The target was the lipid A acyltransferase PagP from Laribacter hongkongensis.

Target sequence: GDTVPAVPETPAAPAAPAVQETPASSAAPGFWQRSWDNVETTWRSDRYELYLPAITWHNRAFYDRDKIDEYNEHPWGLGLGRYRYDSDGNWHALYAMFFLDSHDKVEPFAGYAWQKIWRPADDVRLGAGFTVGVTARSDYSYIPFPAILPLVSVEYRRLALQATYIPGGHNNGNVLFGWLRWQL

Starting binder: NKERLIRFMRRVIDRIEERLRERGEDDPGTRLAIAAFRRRADLLERVLEREPLSPLLKFPARSFLFILAIALRELGEEEEAERVEREAERLQ

Folding the sequences together gives this model.
């Protein structure tokens, strides 16, 4: 059966539960208002999913071989997010995650994600989209900075394998980062 | 102590797996998720063999326990989830 969207229920007090703005606006909501509405709706979701970082793959075209041998490409980490599927069937999430590098330093990322979702079979989903977030990395003295990263996913029931590519230069960035997502 | 914490984590993961099997969820995706949970416990154990349970290591351990409690709660294991949350709070 179809999943009912997880929209928080306001109390059933005499105030109209969904206050319909009566005055007609002559302008449709702009890009930033729609974006904020999506974030707020996702924040109010009752559905959680777990993020389990699984692999980093450093693009060998941009790395010296001895540098590749020094990296841990199977990071330990954790994340948690709230998620929803909108009326078009597309995925939205608001999440926070971290991983531990080989020196036990916490490397955080938090952000908002969206993917268009194709459903080739009842239990199978494919996704493509992006995430916008903030990270702070030990390589940059934990100075927070924004990032926009592409996303792709292959999903089966509760489980998704999702990945991004982090661009960069020589011996820096150019990493395929993959994680498991598990919907609760 | 550290060994008790790791055994506790493994017992909780076993309970989650058992509950999933009772619901008929034993597909390859579920098995992979359980393996990923177990890897987190295994890796934490290896780190703790070399280092004390410092405040820096208490954060990932506590975070892992809270995530396991969320999974238990979503599987209807409310009493066990509360036990796991209490254990996580003891790591402060």

All structures and binding effects described here were predicted by computation, and none was measured.

Step 1 made D27E, R40E and F59L in the starting binder. D27 had touched target Y156 and formed a salt bridge with R157, while F59 had rested on target F98. R40, in helix 2, had lain against target L52 and W76, with hydrogen bonds to W76 and the backbone of P53 and G77. The variant scored far below the start, which remained the incumbent, or best design so far. It could not be placed reliably on the target. Glutamate cannot donate arginine's side-chain hydrogen bonds, a plausible cause, though R40E was not tested alone.

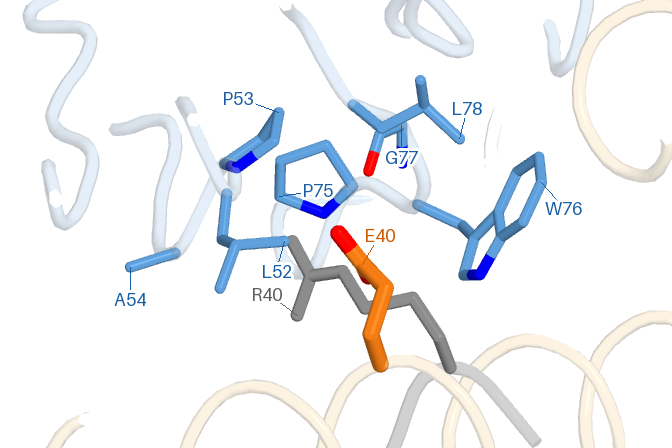
R40E with target L52, P53, W76 and G77, showing the old side chain in gray, the new one in orange and target residues in blue. In every panel, a dashed line is a polar contact in that particular model; the discussion ignores those that don't recur across predictions.

Step 2 combined F59N, P60M and I67Q in helix 3. F59 had touched target F98, P60 target W76 and F98, and I67 target L50 and L78. The set was predicted to be harmful and was dropped. The binder shifted: N59 had no lasting contact, M60 met target W76 and L100, and Q67 hydrogen-bonded to the backbone of target Y51. Binder A33 and F37 left target W182, which may have outweighed the gains.

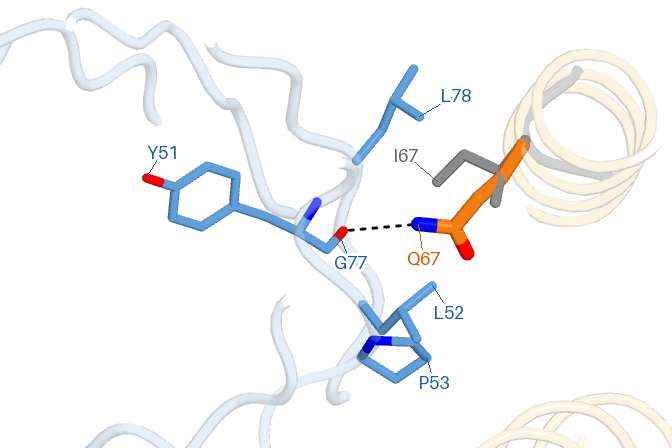
I67Q with target Y51, L52 and L78, the old binder overlaid on the new pose.

Step 3 introduced T30N, L32I, A36G and I67N. T30 had lacked a steady partner, L32 had sat against target L159 and L180, A36 had grazed target L52 and L180, and I67 had met target L50 and L78. This design scored far above the incumbent and replaced it. N30 lay against target W182 and hydrogen-bonded to it, while N67 kept target L50 and bonded to the backbone of G79. I32 retained target L159, and G36 only brushed target L52. The new hydrogen bonds may have helped, but no single mutation could be credited.

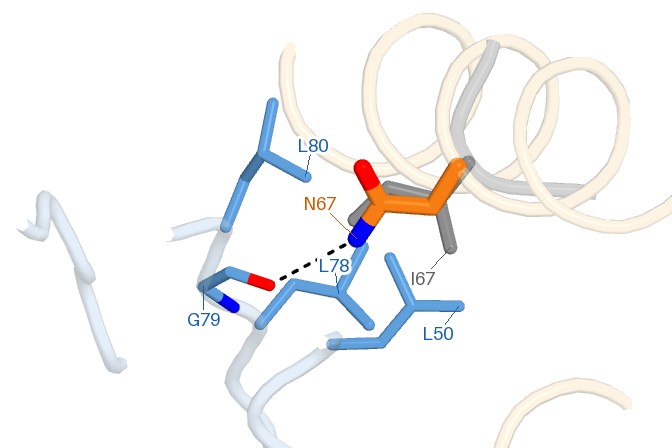
I67N with target L50, L78, G79 and L80.

Step 4 tried A71I, at a helix 3 alanine that touched target L184. It was predicted to be very harmful, and the alanine stayed. No dependable binding arrangement emerged, suggesting that a larger, branched side chain was hard to accommodate here.

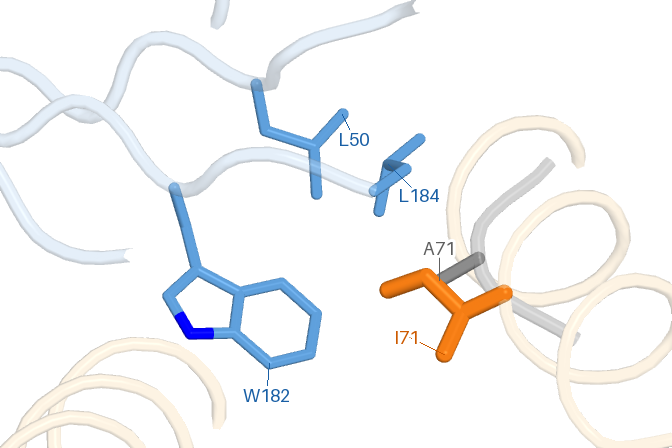
A71I with target L50, W182 and L184.

Step 5 made P60L, where proline had rested on target W76 and F98. The mutation was predicted to be helpful and was carried forward. Leucine kept both partners and reached target L100, and binder L44 came against target W76. A longer nonpolar side chain probably covered this hydrophobic patch more fully.

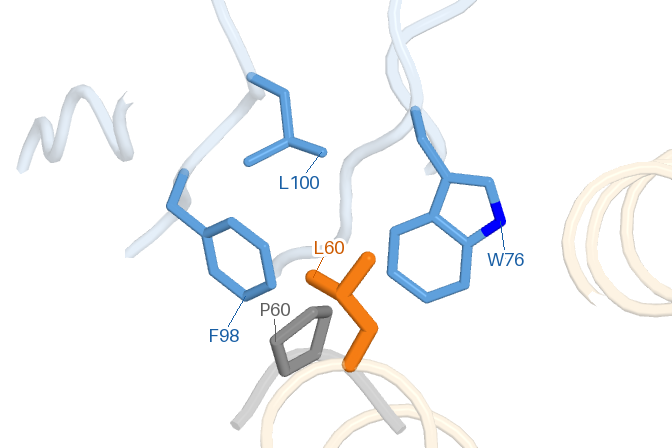
P60L with target W76, F98 and L100.

Step 6 tested N30M, replacing the asparagine that hydrogen-bonded to target W182. It scored far below the incumbent and was discarded. The binder's placement became uncertain, leaving no contacts to interpret. Methionine's greater length may have been the difficulty, although this step could not separate that from the missing hydrogen bond.

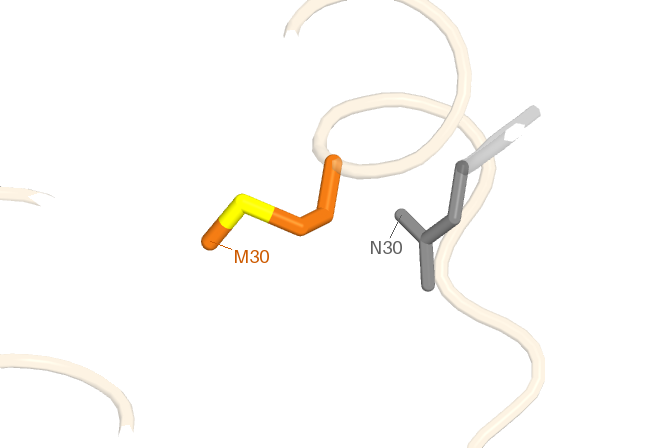
N30M, with the old binder overlaid on the new pose and no target residue near enough to draw.

Step 7 brought together R40L, L44F and N67A. R40 had touched target L52 and W76 and bonded to the nearby backbone, L44 had also met target W76, and N67 had engaged target L50 and G79. The combination was predicted to be strongly harmful and was not kept. The complex could not be modelled with confidence. Side-chain hydrogen bonds to the target backbone were no longer possible from positions 40 and 67, but added bulk at 44 could also have mattered.

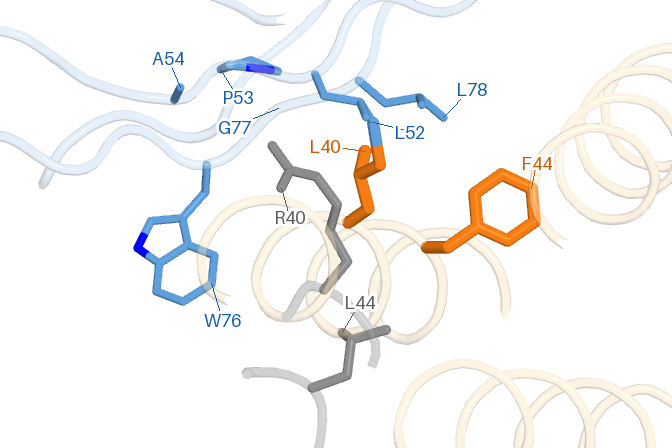
R40L and L44F with target L52, P53, W76 and G77.

Step 8 made L60M, E74M and L75Q. L60 had covered target W76, F98 and L100, E74 had touched target L184, and L75 had skimmed target R158. The result scored far below the incumbent, which stood. M60 lost target L100, M74 spread onto target R158 and W182, and Q75 changed little. Binder L20 lost target W182, and binder E25 its salt bridge to target R158, so M74 may have displaced them.

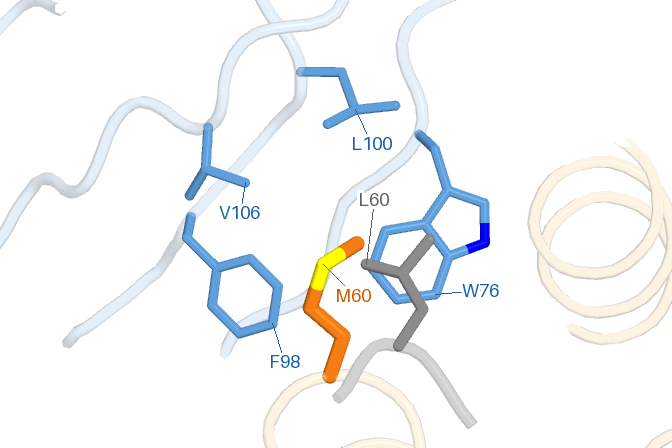
L60M with target W76, F98, L100 and V106.

Step 9 combined L43Q, L60P and A71I. L43 had lain on target W76, L60 on target W76, F98 and L100, and A71 on target L184. Together they were predicted to be harmful, and none was adopted. Q43 and P60 kept those partners, and I71 added target L50 and W182. However, binder N67 lost its bond to target G79, and binder I70 left target Y48. The result agreed with the single mutations, which had favored leucine at 60 and alanine at 71.

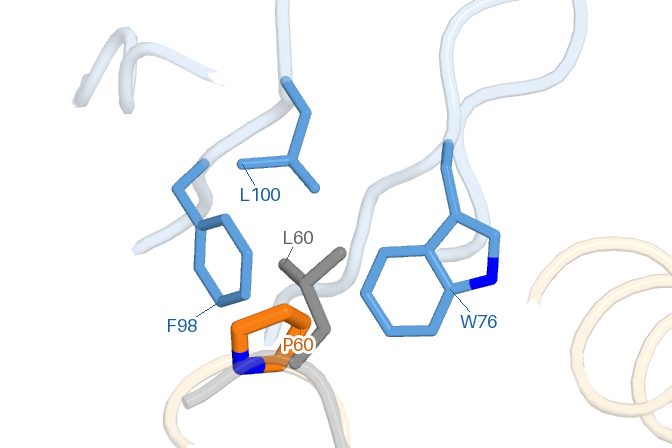
L60P with target W76, F98 and L100.

Step 10 made M9L, L43Q and L60M. M9 had made no consistent target contact, L43 had touched target W76, and L60 target W76, F98 and L100. The design scored above the incumbent and took its place. L9 stayed off the interface, Q43 kept target W76, and M60 met target W76 and L100, while binder L44 lost target W76. These contacts did not explain the gain, and both L43Q and L60M had also appeared in rejected designs.

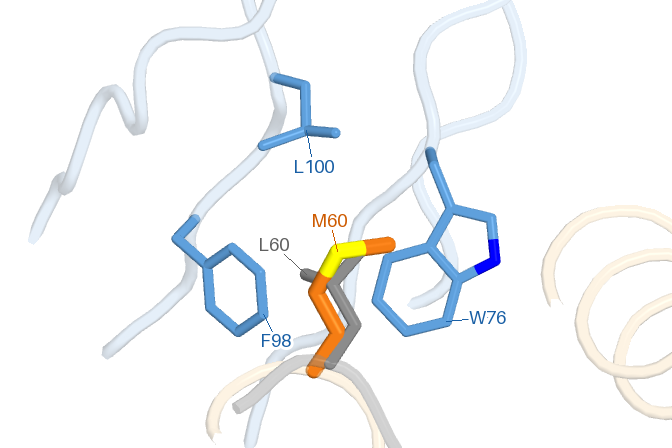
L60M with target W76, F98 and L100.

Step 11 tried M60F, N67F and E74I. M60 had touched target W76 and L100, and E74 target L184. N67 had rested on target L50, by now without its backbone hydrogen bond. The variant scored below the incumbent and was set aside. F60 lay over target W76, G77 and L78, F67 covered target L50 and L78 through L80, and I74 kept target L184. Binder R40 lost target W76 and binder S63 lost target F98, so the new rings may have disturbed neighboring contacts.

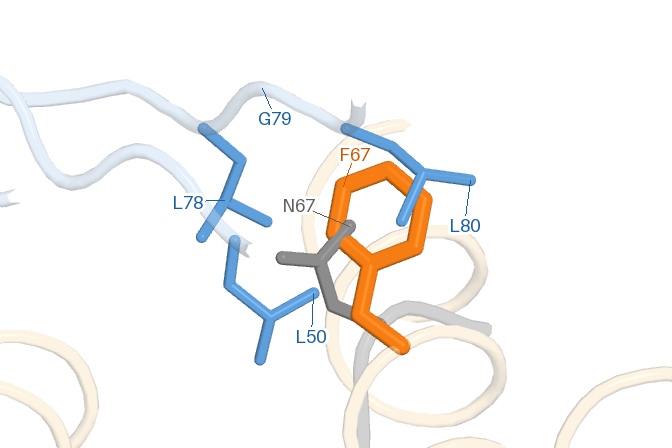
N67F with target L50, L78, G79 and L80.

Step 12 made E25W in a binder loop, where glutamate had formed a salt bridge with target R158. The mutation was predicted to be harmless but offered no clear gain, so E25 remained. Tryptophan lay against target R158, and that packing, with small adjustments elsewhere, may have offset the lost charge pair.

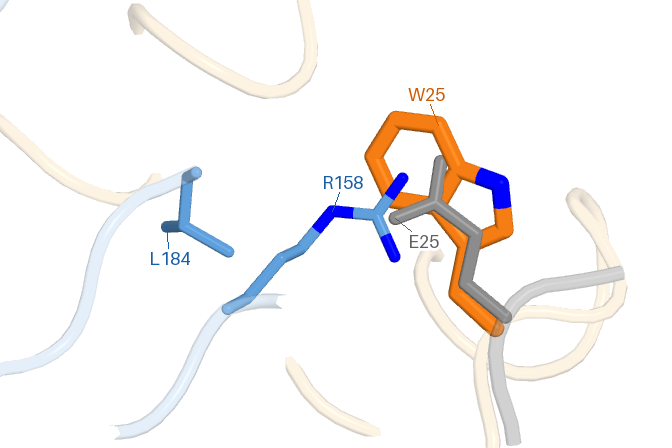
E25W with target R158 and L184.

Step 13 introduced R40L, N67Y, A71F and E74K. R40 had engaged target L52, P53, W76 and G77, N67 had touched target L50, and A71 and E74 had shared target L184. Scoring far below the incumbent, the design was rejected. It yielded no trustworthy pose. Losing arginine's hydrogen bonds and crowding helix 3 with aromatic rings were both plausible causes.

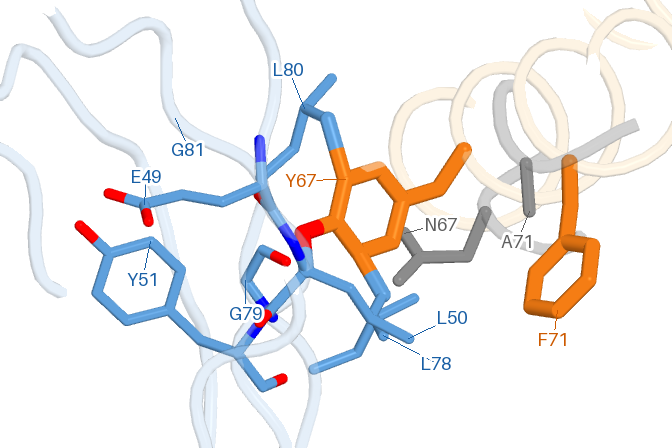
N67Y and A71F with target L50, L78, G79 and L80.

Step 14 combined I13V, N30A and E74D. I13 had had no regular target partner, N30 had bonded to target W182, and E74 had met target L184. The set scored about level with the incumbent, which was retained. V13 stayed out of contact, A30 touched target W182 without a hydrogen bond, and D74 added a salt bridge to target R158. The bond at position 30 thus seemed dispensable, unless the new salt bridge compensated.

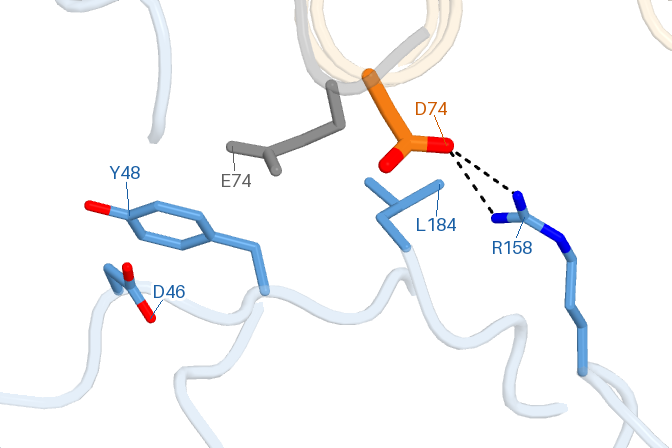
E74D with target D46, Y48, R158 and L184.

Step 15 made N30G, F59A and R90E. N30 had engaged target W182 and F59 target F98, while R90 had no stable contact. These mutations were predicted to be harmless overall, and the incumbent was unchanged. G30 only grazed target W182, neither A59 nor E90 held a contact, and binder D26 took over from D27 in the salt bridge to target R157. Tolerance of glycine and alanine suggested that size explained the N30M result better than the lost bond did.

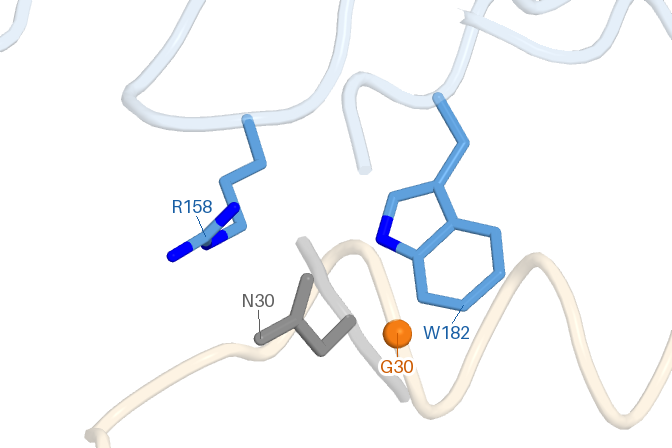
N30G with target R158 and W182.

Step 16 tested E74S, at the glutamate beside target L184. It scored neither clearly above nor below the incumbent and was not adopted. Serine still touched target L184, suggesting that this contact needed neither charge nor length.

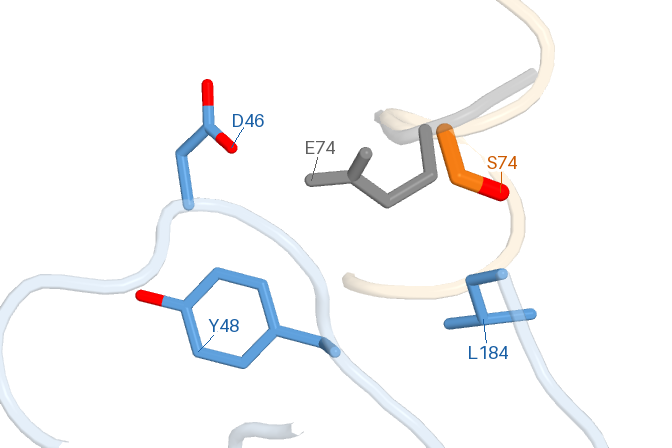
E74S with target D46, Y48 and L184.

The best design came from step 10 and carried M9L, T30N, L32I, A36G, L43Q, P60M and I67N. It scored far above the start, with a confidently predicted interface.

Final binder: NKERLIRFLRRVIDRIEERLRERGEDDPGNRIAIAGFRRRADQLERVLEREPLSPLLKFMARSFLFNLAIALRELGEEEEAERVEREAERLQ

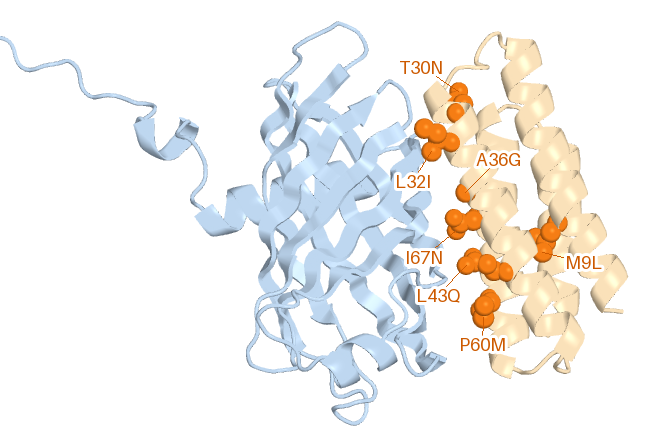
The final complex, with the target in pale blue, the binder in pale orange and side chains that differ from the start as orange spheres.

The predictions favored a binder that laid helices 2 and 3 across PagP's largely hydrophobic strands. Binder L20, A33 and F37 gathered on target W182, and binder F64 and I70 covered target L78 and L80, though none of these was varied. Within that nonpolar face, binder R40 supplied hydrogen bonds to the target backbone. Every design lacking it scored far below its incumbent, always with other mutations present.

At binder position 60, the predictions favored a flexible hydrophobic side chain reaching target W76 and L100, with leucine supported alone and methionine only in combination. They favored alanine at 71 and a small residue at 30. Asparagine at 67 accompanied the largest gain, but its contribution was never isolated. Positions 25 and 59 appeared more forgiving, and 74 accepted aspartate or serine. The changes to avoid, on these predictions, were replacing R40, putting methionine at 30, and adding bulk at 71 or, less certainly, at 67.